# Substitutions in a nanobody against a rubrerythrin domain

An arginine projects from a helical face of the target, a bacterial rubrerythrin diiron-binding domain-containing protein, placing a positive charge beside a nonpolar patch of phenylalanine and methionine. The binder is a nanobody modelled against this face. All structures and changes in binding described here are computed predictions, not measurements.

Target sequence: MDKTELVDIIKGCIAMEQTVASIYRIFMKLFPEEESFWEDLFNDEMDHHSWLTDARYIEFVDLLPSGDMLPSARHIEGSLKSAVTAIEQIKSRPVTFEEALMTALRFEKSMVEIFANELMANVFASGYESLSQRIAAAERLHLNKIEDMMIEKGFMQLS

Starting nanobody: QVQLVESGGGLVQPGGSLRLSCAASGFNFEDSLMNWVRQPPGKGLEWVSDIFLLTGIKTYVDSVEGRFTIIRDNDKKMVYLQMTSLKTEDTAVYYCAKDPPGRRRLGLAHEGQGTQVTVSS

Co-folded model of the target and the binder:
């Protein structure tokens, strides 16, 4: 993988964080009774965003193992286009709280898939825990928070 | 060092327009979330609008949506707030700020000196 493709992958990850954070900001406005729930998710995504922008280019390129396969720039671009489309849809038509939770769940799963990628985890292995693994773990906790809210509201059944 | 300099405030009549400017330096501008916040006379800070400078995604508080436009110029490292249809309740000192001023974090990490907007008959 050349350095240009790696830079595009990293920019795509930053853009995904910005886009998901923007979705949560919009939900804060749409659902004032649950504002703190969405605000906590927004603030966490802004922390992830800050970690990525602080680490952006300096260590990635030199740590990439030869022959490793990162998530393709095309896969990340597809996830990003889906998230941007969701913003446009939410702005044009009101969504219910259940639809908002389903949207959040969908994009948190996408974020877990991106950051839990085995090759991404190895890129940041300069300590005990890579940045990618740290973000993926945080996004898994978000899945639990969203599912718990869905259960609380009766949108989802315990199995 | 992060530096943010606001300008463009003034006295206008209701229904008038102003364009505020924020000149930024000392940080990676393109990767940032930039905000406009305001402080009405005798009141606390109110968030107005934000923009993610990489993606260009914007949000607004409901009271200004449709009247205010946040604008980026990444080449010049500028953020603007185009205000139209101004109301007396828009009277405030306006600040640009780097990073999110969410309700639980509404102590701004970085802000300028502000620019006064006065909307009066």
């Amino acid at each position: 993988m050349d350095k240009t493709e790696l830079v595009d992958i990293i920019k795509g990850c930053i853009a995904m964080e910005q886009t998901v954070a923007s979705i949560y900001r919009i939900f804060m406005k749409l659902f004032p009774e649950e504002e703190s729930f969405w605000e906590d998710l927004f603030n966490d995504e802004m922390d992830h965003h800050s970690w990525l922008t602080d680490a952006r280019y300096i260590e990635f390129v030199d740590l990439l193992p030869s022959g490793d396969m990162l998530p393709s720039a095309r896969h990340i671009e597809g996830s990003l286009k889906s998230a941007v489309t969701a913003i446009e849809q939410i702005k044009s038509r009101p969504v219910t709280f259940e639809e908002a939770l389903m949207t959040a769940l969908r994009f948190e799963k996408s974020m877990v898939e991106i950051f839990a990628n085995e090759l991404m985890a190895n890129v940041f292995a300069s300590g005990y825990e890579s940045l990618s693994q740290r973000i993926a773990a945080a996004e898994r906790l978000h899945l639990n928070k969203i599912e718990d809210m869905m259960i609380e509201k009766g949108f989802m059944q315990l199995s | 060092q992060v530096q943010l300099v606001e300008s463009g405030g003034g006295l206008v009549q209701p229904g008038g327009s102003l364009r505020l400017s924020c000149a930024a330096s000392g940080f990676n501008f393109e990767d940032s979330l930039m905000n406009w916040v305001r402080q009405p006379p005798g009141k606390g800070l109110e968030w107005v609008s934000d923009i993610f400078l990489l993606t260009g995604i914007k949000t607004y508080v409901d009271s200004v949506e449709g009247r205010f436009t946040i604008i980026r110029d990444n080449d010049k490292k500028m953020v603007y707030l185009q205000m139209t249809s101004l109301k007396t309740e828009d009277t405030a000192v306006y600040y640009c700020a780097k990073d999110p001023p969410g309700r639980r974090r509404l102590g701004l990490a970085h802000e300028g000196q502000g620019t006064q907007v006065t909307v009066s008959s």

Numbering runs sequentially along each chain and follows no antibody scheme. Each mutant carries script-chosen substitutions in the nanobody, and is built from and compared with the best design so far.

## 1. Asp50Thr

Asp50 forms a salt bridge with the target's Arg25. The mutant is expected to be a much weaker binder and is dropped. Thr50 makes no lasting target contact, probably because a short, neutral side chain cannot replace the charge pairing.

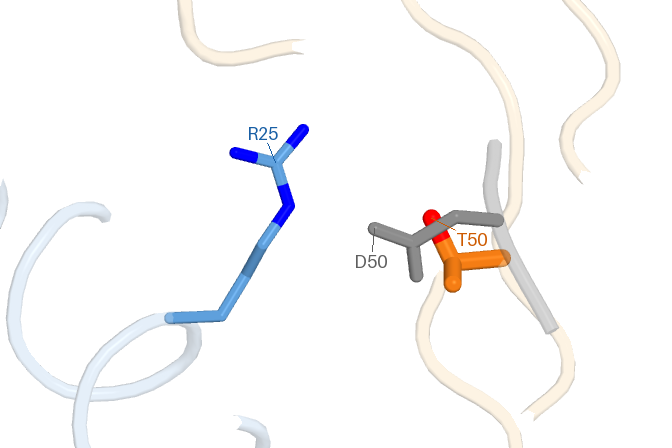
Asp50Thr beside target Arg25, with the old side chain gray, the new one orange and the target blue. Only one of the repeated predictions is pictured each time, with dashes for its possible hydrogen bonds; the discussion ignores those that don't recur across predictions.

## 2. Arg104His

Arg104 has no consistent contact with the target. Predicted binding is essentially unchanged, and arginine stays. His104 also finds no partner, although the binder's Pro101 now meets target Arg25.

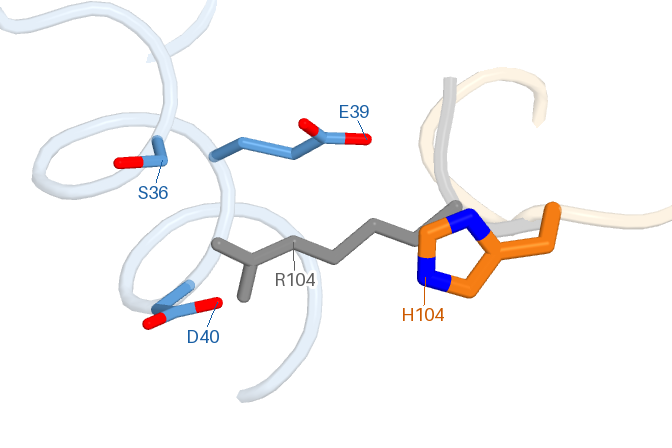
Arg104His with target Ser36, Glu39 and Asp40.

## 3. Ala109Val

Ala109 does not engage the target. This mutant is expected to bind about equally well and is not kept. Val109 stays out of contact too. Elsewhere, binder Glu30 gains a salt bridge to target Lys11, while binder Pro100 leaves target Met46.

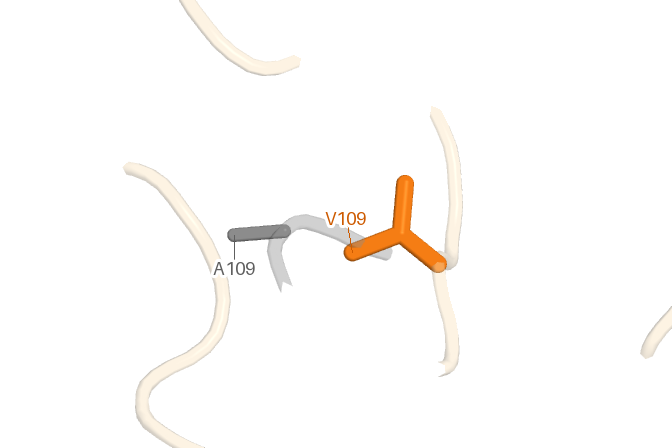
Ala109Val, with the old binder overlaid on the new pose and no target residue near enough to draw.

## 4. Leu33His

Leu33 rests against target Met46. With histidine, the nanobody is expected to be a stronger binder, and it becomes the best design so far. His33 keeps the Met46 contact, while binder Glu30 pairs with target Lys11 and binder Asp31 meets target Ile14. The benefit may come from a small adjustment across the interface.

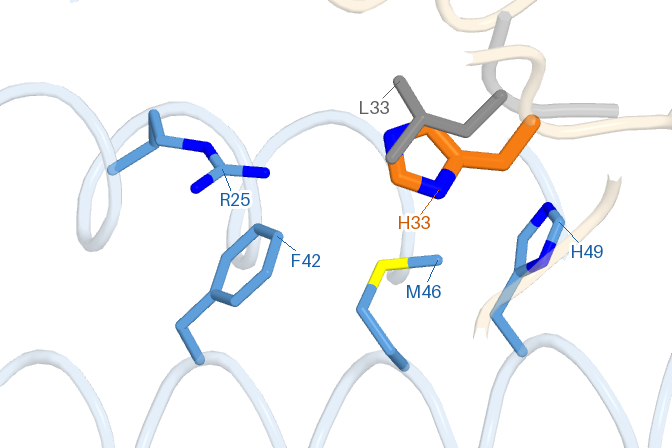
Leu33His among target Arg25, Phe42, Met46 and His49.

## 5. Phe52Trp

Phe52 sits among target Gln18, Ala21, Ser22 and Met46. A weaker binder is expected, so phenylalanine stays. Trp52 reaches target His49 and hydrogen-bonds to Ser22, and binder Arg104 pairs with target Asp47, but binder Asp31 loses target Ile14. The contacts do not clearly explain the decline; the larger ring may fit awkwardly in this version of the nanobody.

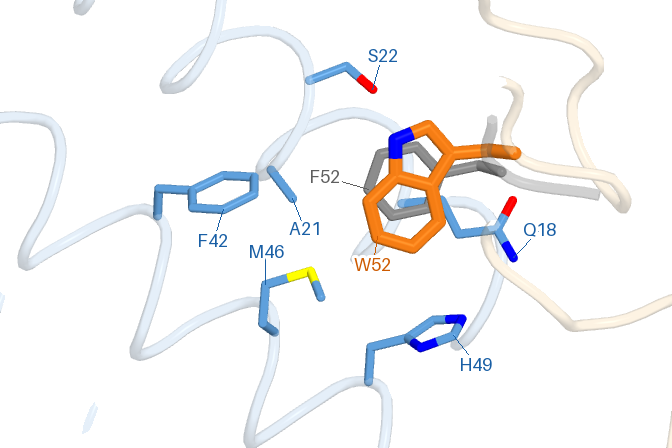
Phe52Trp among target Gln18, Ala21, Ser22, Phe42, Met46 and His49.

## 6. Glu30Asp + His33Tyr + Asp50Ile

Glu30 and Asp50 form salt bridges with target Lys11 and Arg25, respectively, and His33 touches target Met46. The combination is expected to bind far more weakly and is discarded. It cannot be placed reliably on the target. Losing the Asp50 charge is a plausible cause, given Asp50Thr, but the effects cannot be separated.

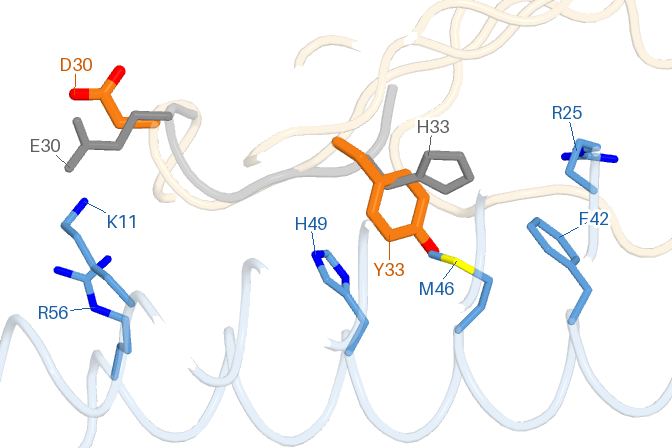
His33Tyr and Glu30Asp overlaid on the earlier pose, near target Lys11, Arg25, Met46 and His49.

## 7. Asp31Gly

Asp31 forms salt bridges with target Lys11 and Arg56, lies against Ile14 and Thr53, and makes backbone hydrogen bonds with Gln18 and His49. The glycine mutant is expected to be a weaker binder and is set aside. Only the backbone bonds survive, suggesting that a side chain here adds useful contact or restrains the loop.

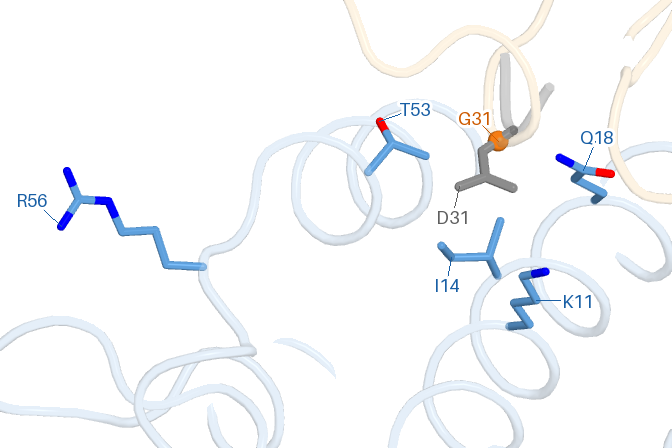
Asp31Gly with target Lys11, Ile14, Gln18, Thr53 and Arg56.

## 8. Ser32Gly + Phe52Ala + Arg103Gln

Ser32 grazes target Gln18 and His49, Phe52 fills the space between Gln18, Ala21, Ser22 and Met46, and Arg103 has no regular partner. Much weaker binding is predicted, and nothing is carried forward. No dependable bound arrangement emerges. Removing the ring probably leaves a cavity, though the other substitutions may contribute.

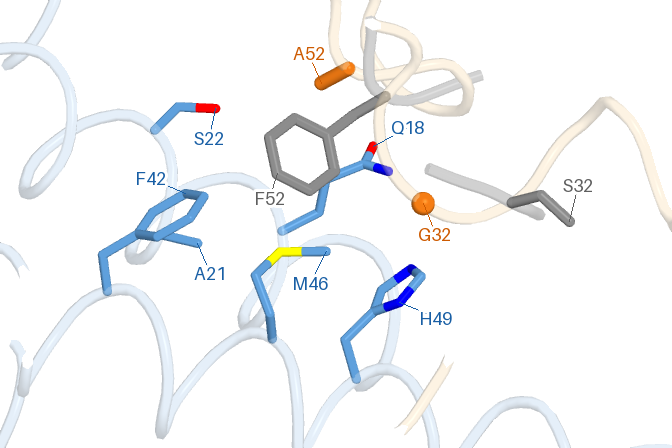
Phe52Ala and Ser32Gly near target Gln18, Ser22, Met46 and His49.

## 9. Phe52Tyr

Phe52, still against target Gln18, Ala21, Ser22 and Met46, gains only a hydroxyl group. The result is expected to be a far weaker binder and is dropped. Its placement is too uncertain to assign contacts. One possibility is that the hydroxyl at the ring's tip would be buried without room or a hydrogen-bond partner.

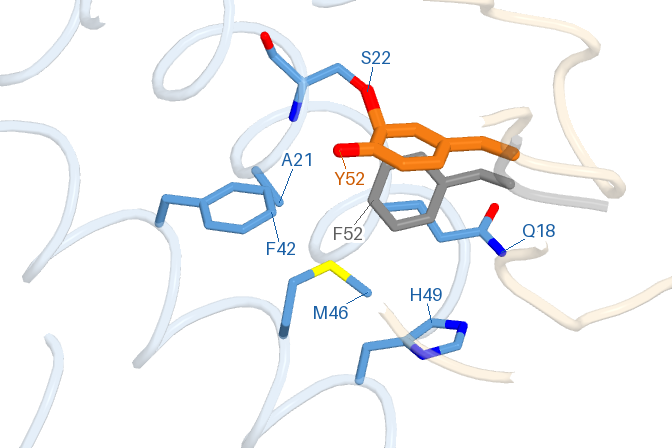
Phe52Tyr with target Gln18, Ala21, Ser22, Phe42, Met46 and His49.

## 10. His33Glu + Thr59Trp + Arg105Val

His33 contacts target Met46, Thr59 lies along target Arg25, and Arg105 brushes target Asn43. Predicted binding falls sharply, leaving the best design so far unchanged. The nanobody adopts a different pose: Glu33 hydrogen-bonds to target Gln18, Val105 is unengaged, and Trp59 covers target Ala21, Ser22, Arg25, Phe42 and Met46. The tryptophan may compete for the surface used by binder Phe52, but it is not tested alone.

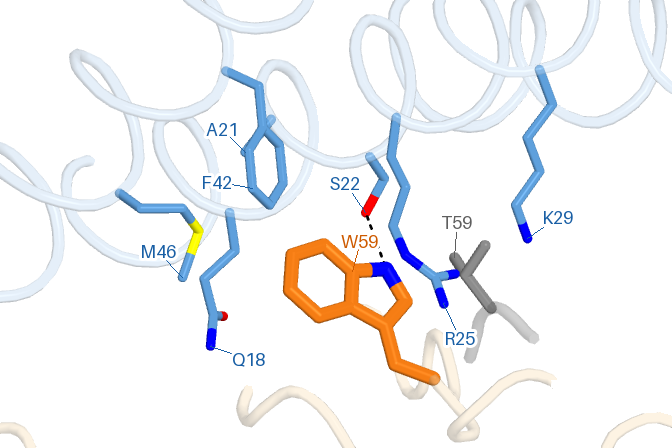
Thr59Trp near target Ala21, Ser22, Arg25, Phe42 and Met46.

## 11. Arg103Pro

Arg103 makes no persistent target contact. The proline mutant is expected to be a stronger binder, so this substitution joins Leu33His in the best design so far. Pro103 nestles against target Met28 and Glu39, and backbone hydrogen bonds appear from binder Leu54, Lys58 and Gly102 to target Gln18, Lys91 and Asn43, respectively. Proline restricts the backbone and may hold the loop in a shape that suits this surface.

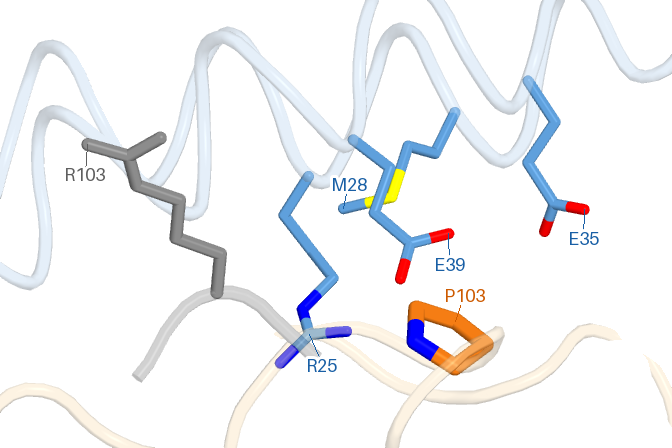
Arg103Pro, with the old binder overlaid on the new pose, near target Arg25, Met28, Glu35 and Glu39.

## 12. Thr55Ser + Ile57Ser + Arg105His

Thr55 touches target Ala15 and hydrogen-bonds to Gln18, Ile57 lies against target Thr19, Ser22 and Ile87, and Arg105 skims target Glu39 and Asn43. A much weaker binder is expected, and the mutant is discarded. It has no trustworthy modelled position. The serines remove nonpolar bulk that probably helps seat the nanobody, although His105 could share the blame.

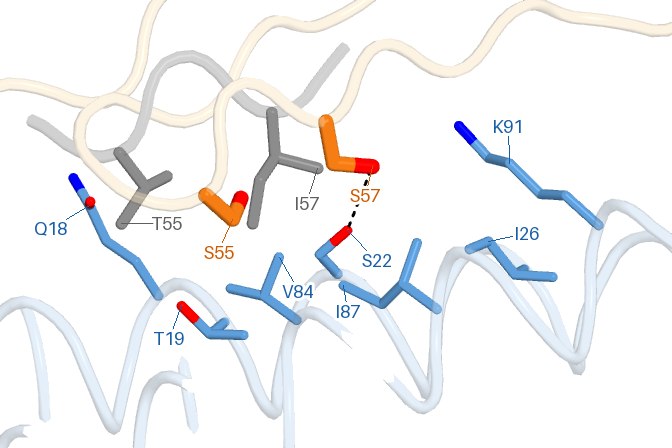
Thr55Ser and Ile57Ser near target Gln18, Thr19, Ser22 and Ile87.

## 13. Phe52Trp + Pro100Val + Pro101Gly

Phe52 contacts target Gln18, Ala21, Ser22 and Met46, while Pro100 and Pro101 only graze target Phe42 and Asn43, respectively. This mutant is expected to be a stronger binder, and all three substitutions are carried forward.

Trp52 extends to target Phe42 and His49 and hydrogen-bonds to Ser22. Val100 makes a backbone hydrogen bond with target Arg25, and Gly101 touches the surface lightly. Binder Arg105 gains a salt bridge to target Asp47, while binder His33 and Pro103 lose target Met46 and Met28. Since Phe52Trp alone is predicted to weaken an earlier design, the altered loop, including Pro103, may help accommodate the larger ring. No single substitution can be credited.

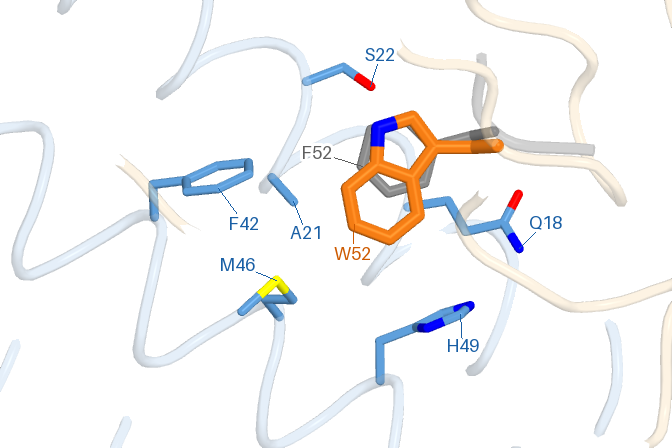
Phe52Trp surrounded by target Gln18, Ala21, Ser22, Phe42, Met46 and His49.

## 14. Asp31Arg

Asp31 now pairs with target Lys11, touches Thr53 and makes backbone hydrogen bonds with Gln18 and His49. Reversing its charge leaves expected binding much the same, and aspartate stays. Arg31 keeps the backbone bonds, meets target Ile14 and hydrogen-bonds to target Tyr57. These gains may offset placing a positive charge near Lys11.

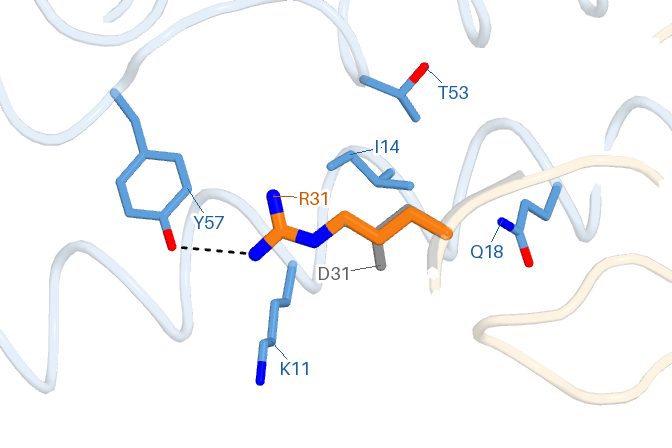
Asp31Arg with target Lys11, Ile14, Gln18, Thr53 and Tyr57.

## 15. Arg104Asn

In the altered loop, Arg104 forms salt bridges with target Glu39 and Asp40 and hydrogen-bonds to the backbone of Ser36. The mutant is expected to be neither a stronger nor a weaker binder and is not kept. Asn104 holds Glu39 through backbone and side-chain hydrogen bonds, which may compensate for the lost charge pairs.

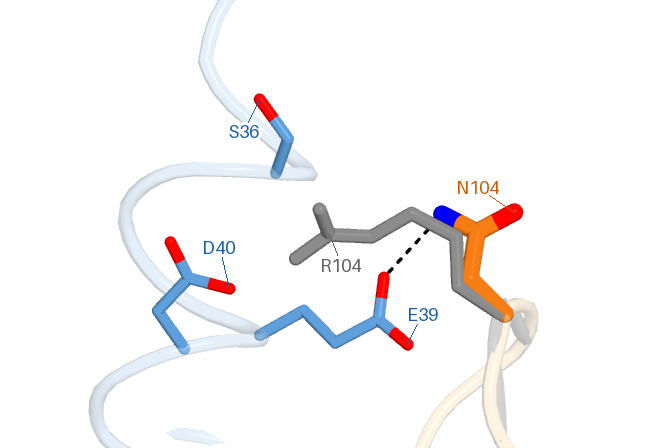
Arg104Asn beside target Ser36, Glu39 and Asp40.

## The resulting design and the target's preferences

The best design overall is mutant 13, carrying Leu33His + Phe52Trp + Pro100Val + Pro101Gly + Arg103Pro. It is expected to be a far stronger binder than the starting nanobody, and its interface is modelled with confidence.

Final nanobody: QVQLVESGGGLVQPGGSLRLSCAASGFNFEDSHMNWVRQPPGKGLEWVSDIWLLTGIKTYVDSVEGRFTIIRDNDKKMVYLQMTSLKTEDTAVYYCAKDVGGPRRLGLAHEGQGTQVTVSS

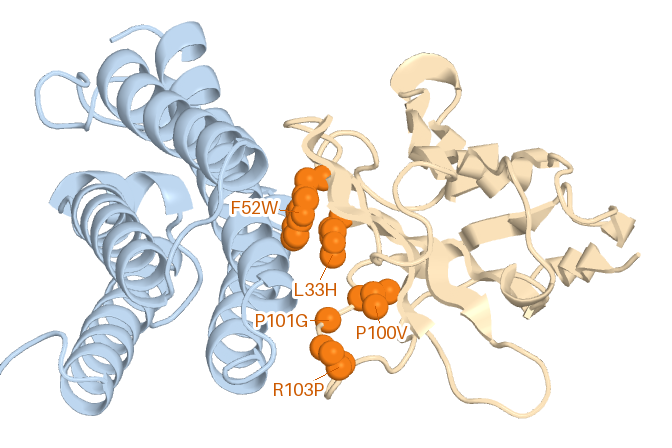
The final complex, with the target pale blue, the binder pale orange and side chains that differ from the start as orange spheres.

The predictions favor an aromatic ring at binder position 52, against target Gln18, Ala21 and Met46: phenylalanine, or tryptophan alongside Val100, Gly101 and Pro103. They also favor aspartate at 50 to pair with target Arg25, histidine over leucine at 33, and proline over arginine at 103. Binder Thr55 and Ile57 appear worth keeping, though they are changed only in combination. Binder Asp62 and Glu65 pair with target Lys29 but remain untested.

Charge appears less important at binder position 31, which accepts aspartate or arginine, and at 104, which tolerates the polar replacements tried. The predictions argue against removing the acid at 50, placing tyrosine at 52 or placing glycine at 31. With less certainty, because other substitutions accompany them, they also disfavor alanine at 52, serines at 55 and 57, and tryptophan at 59.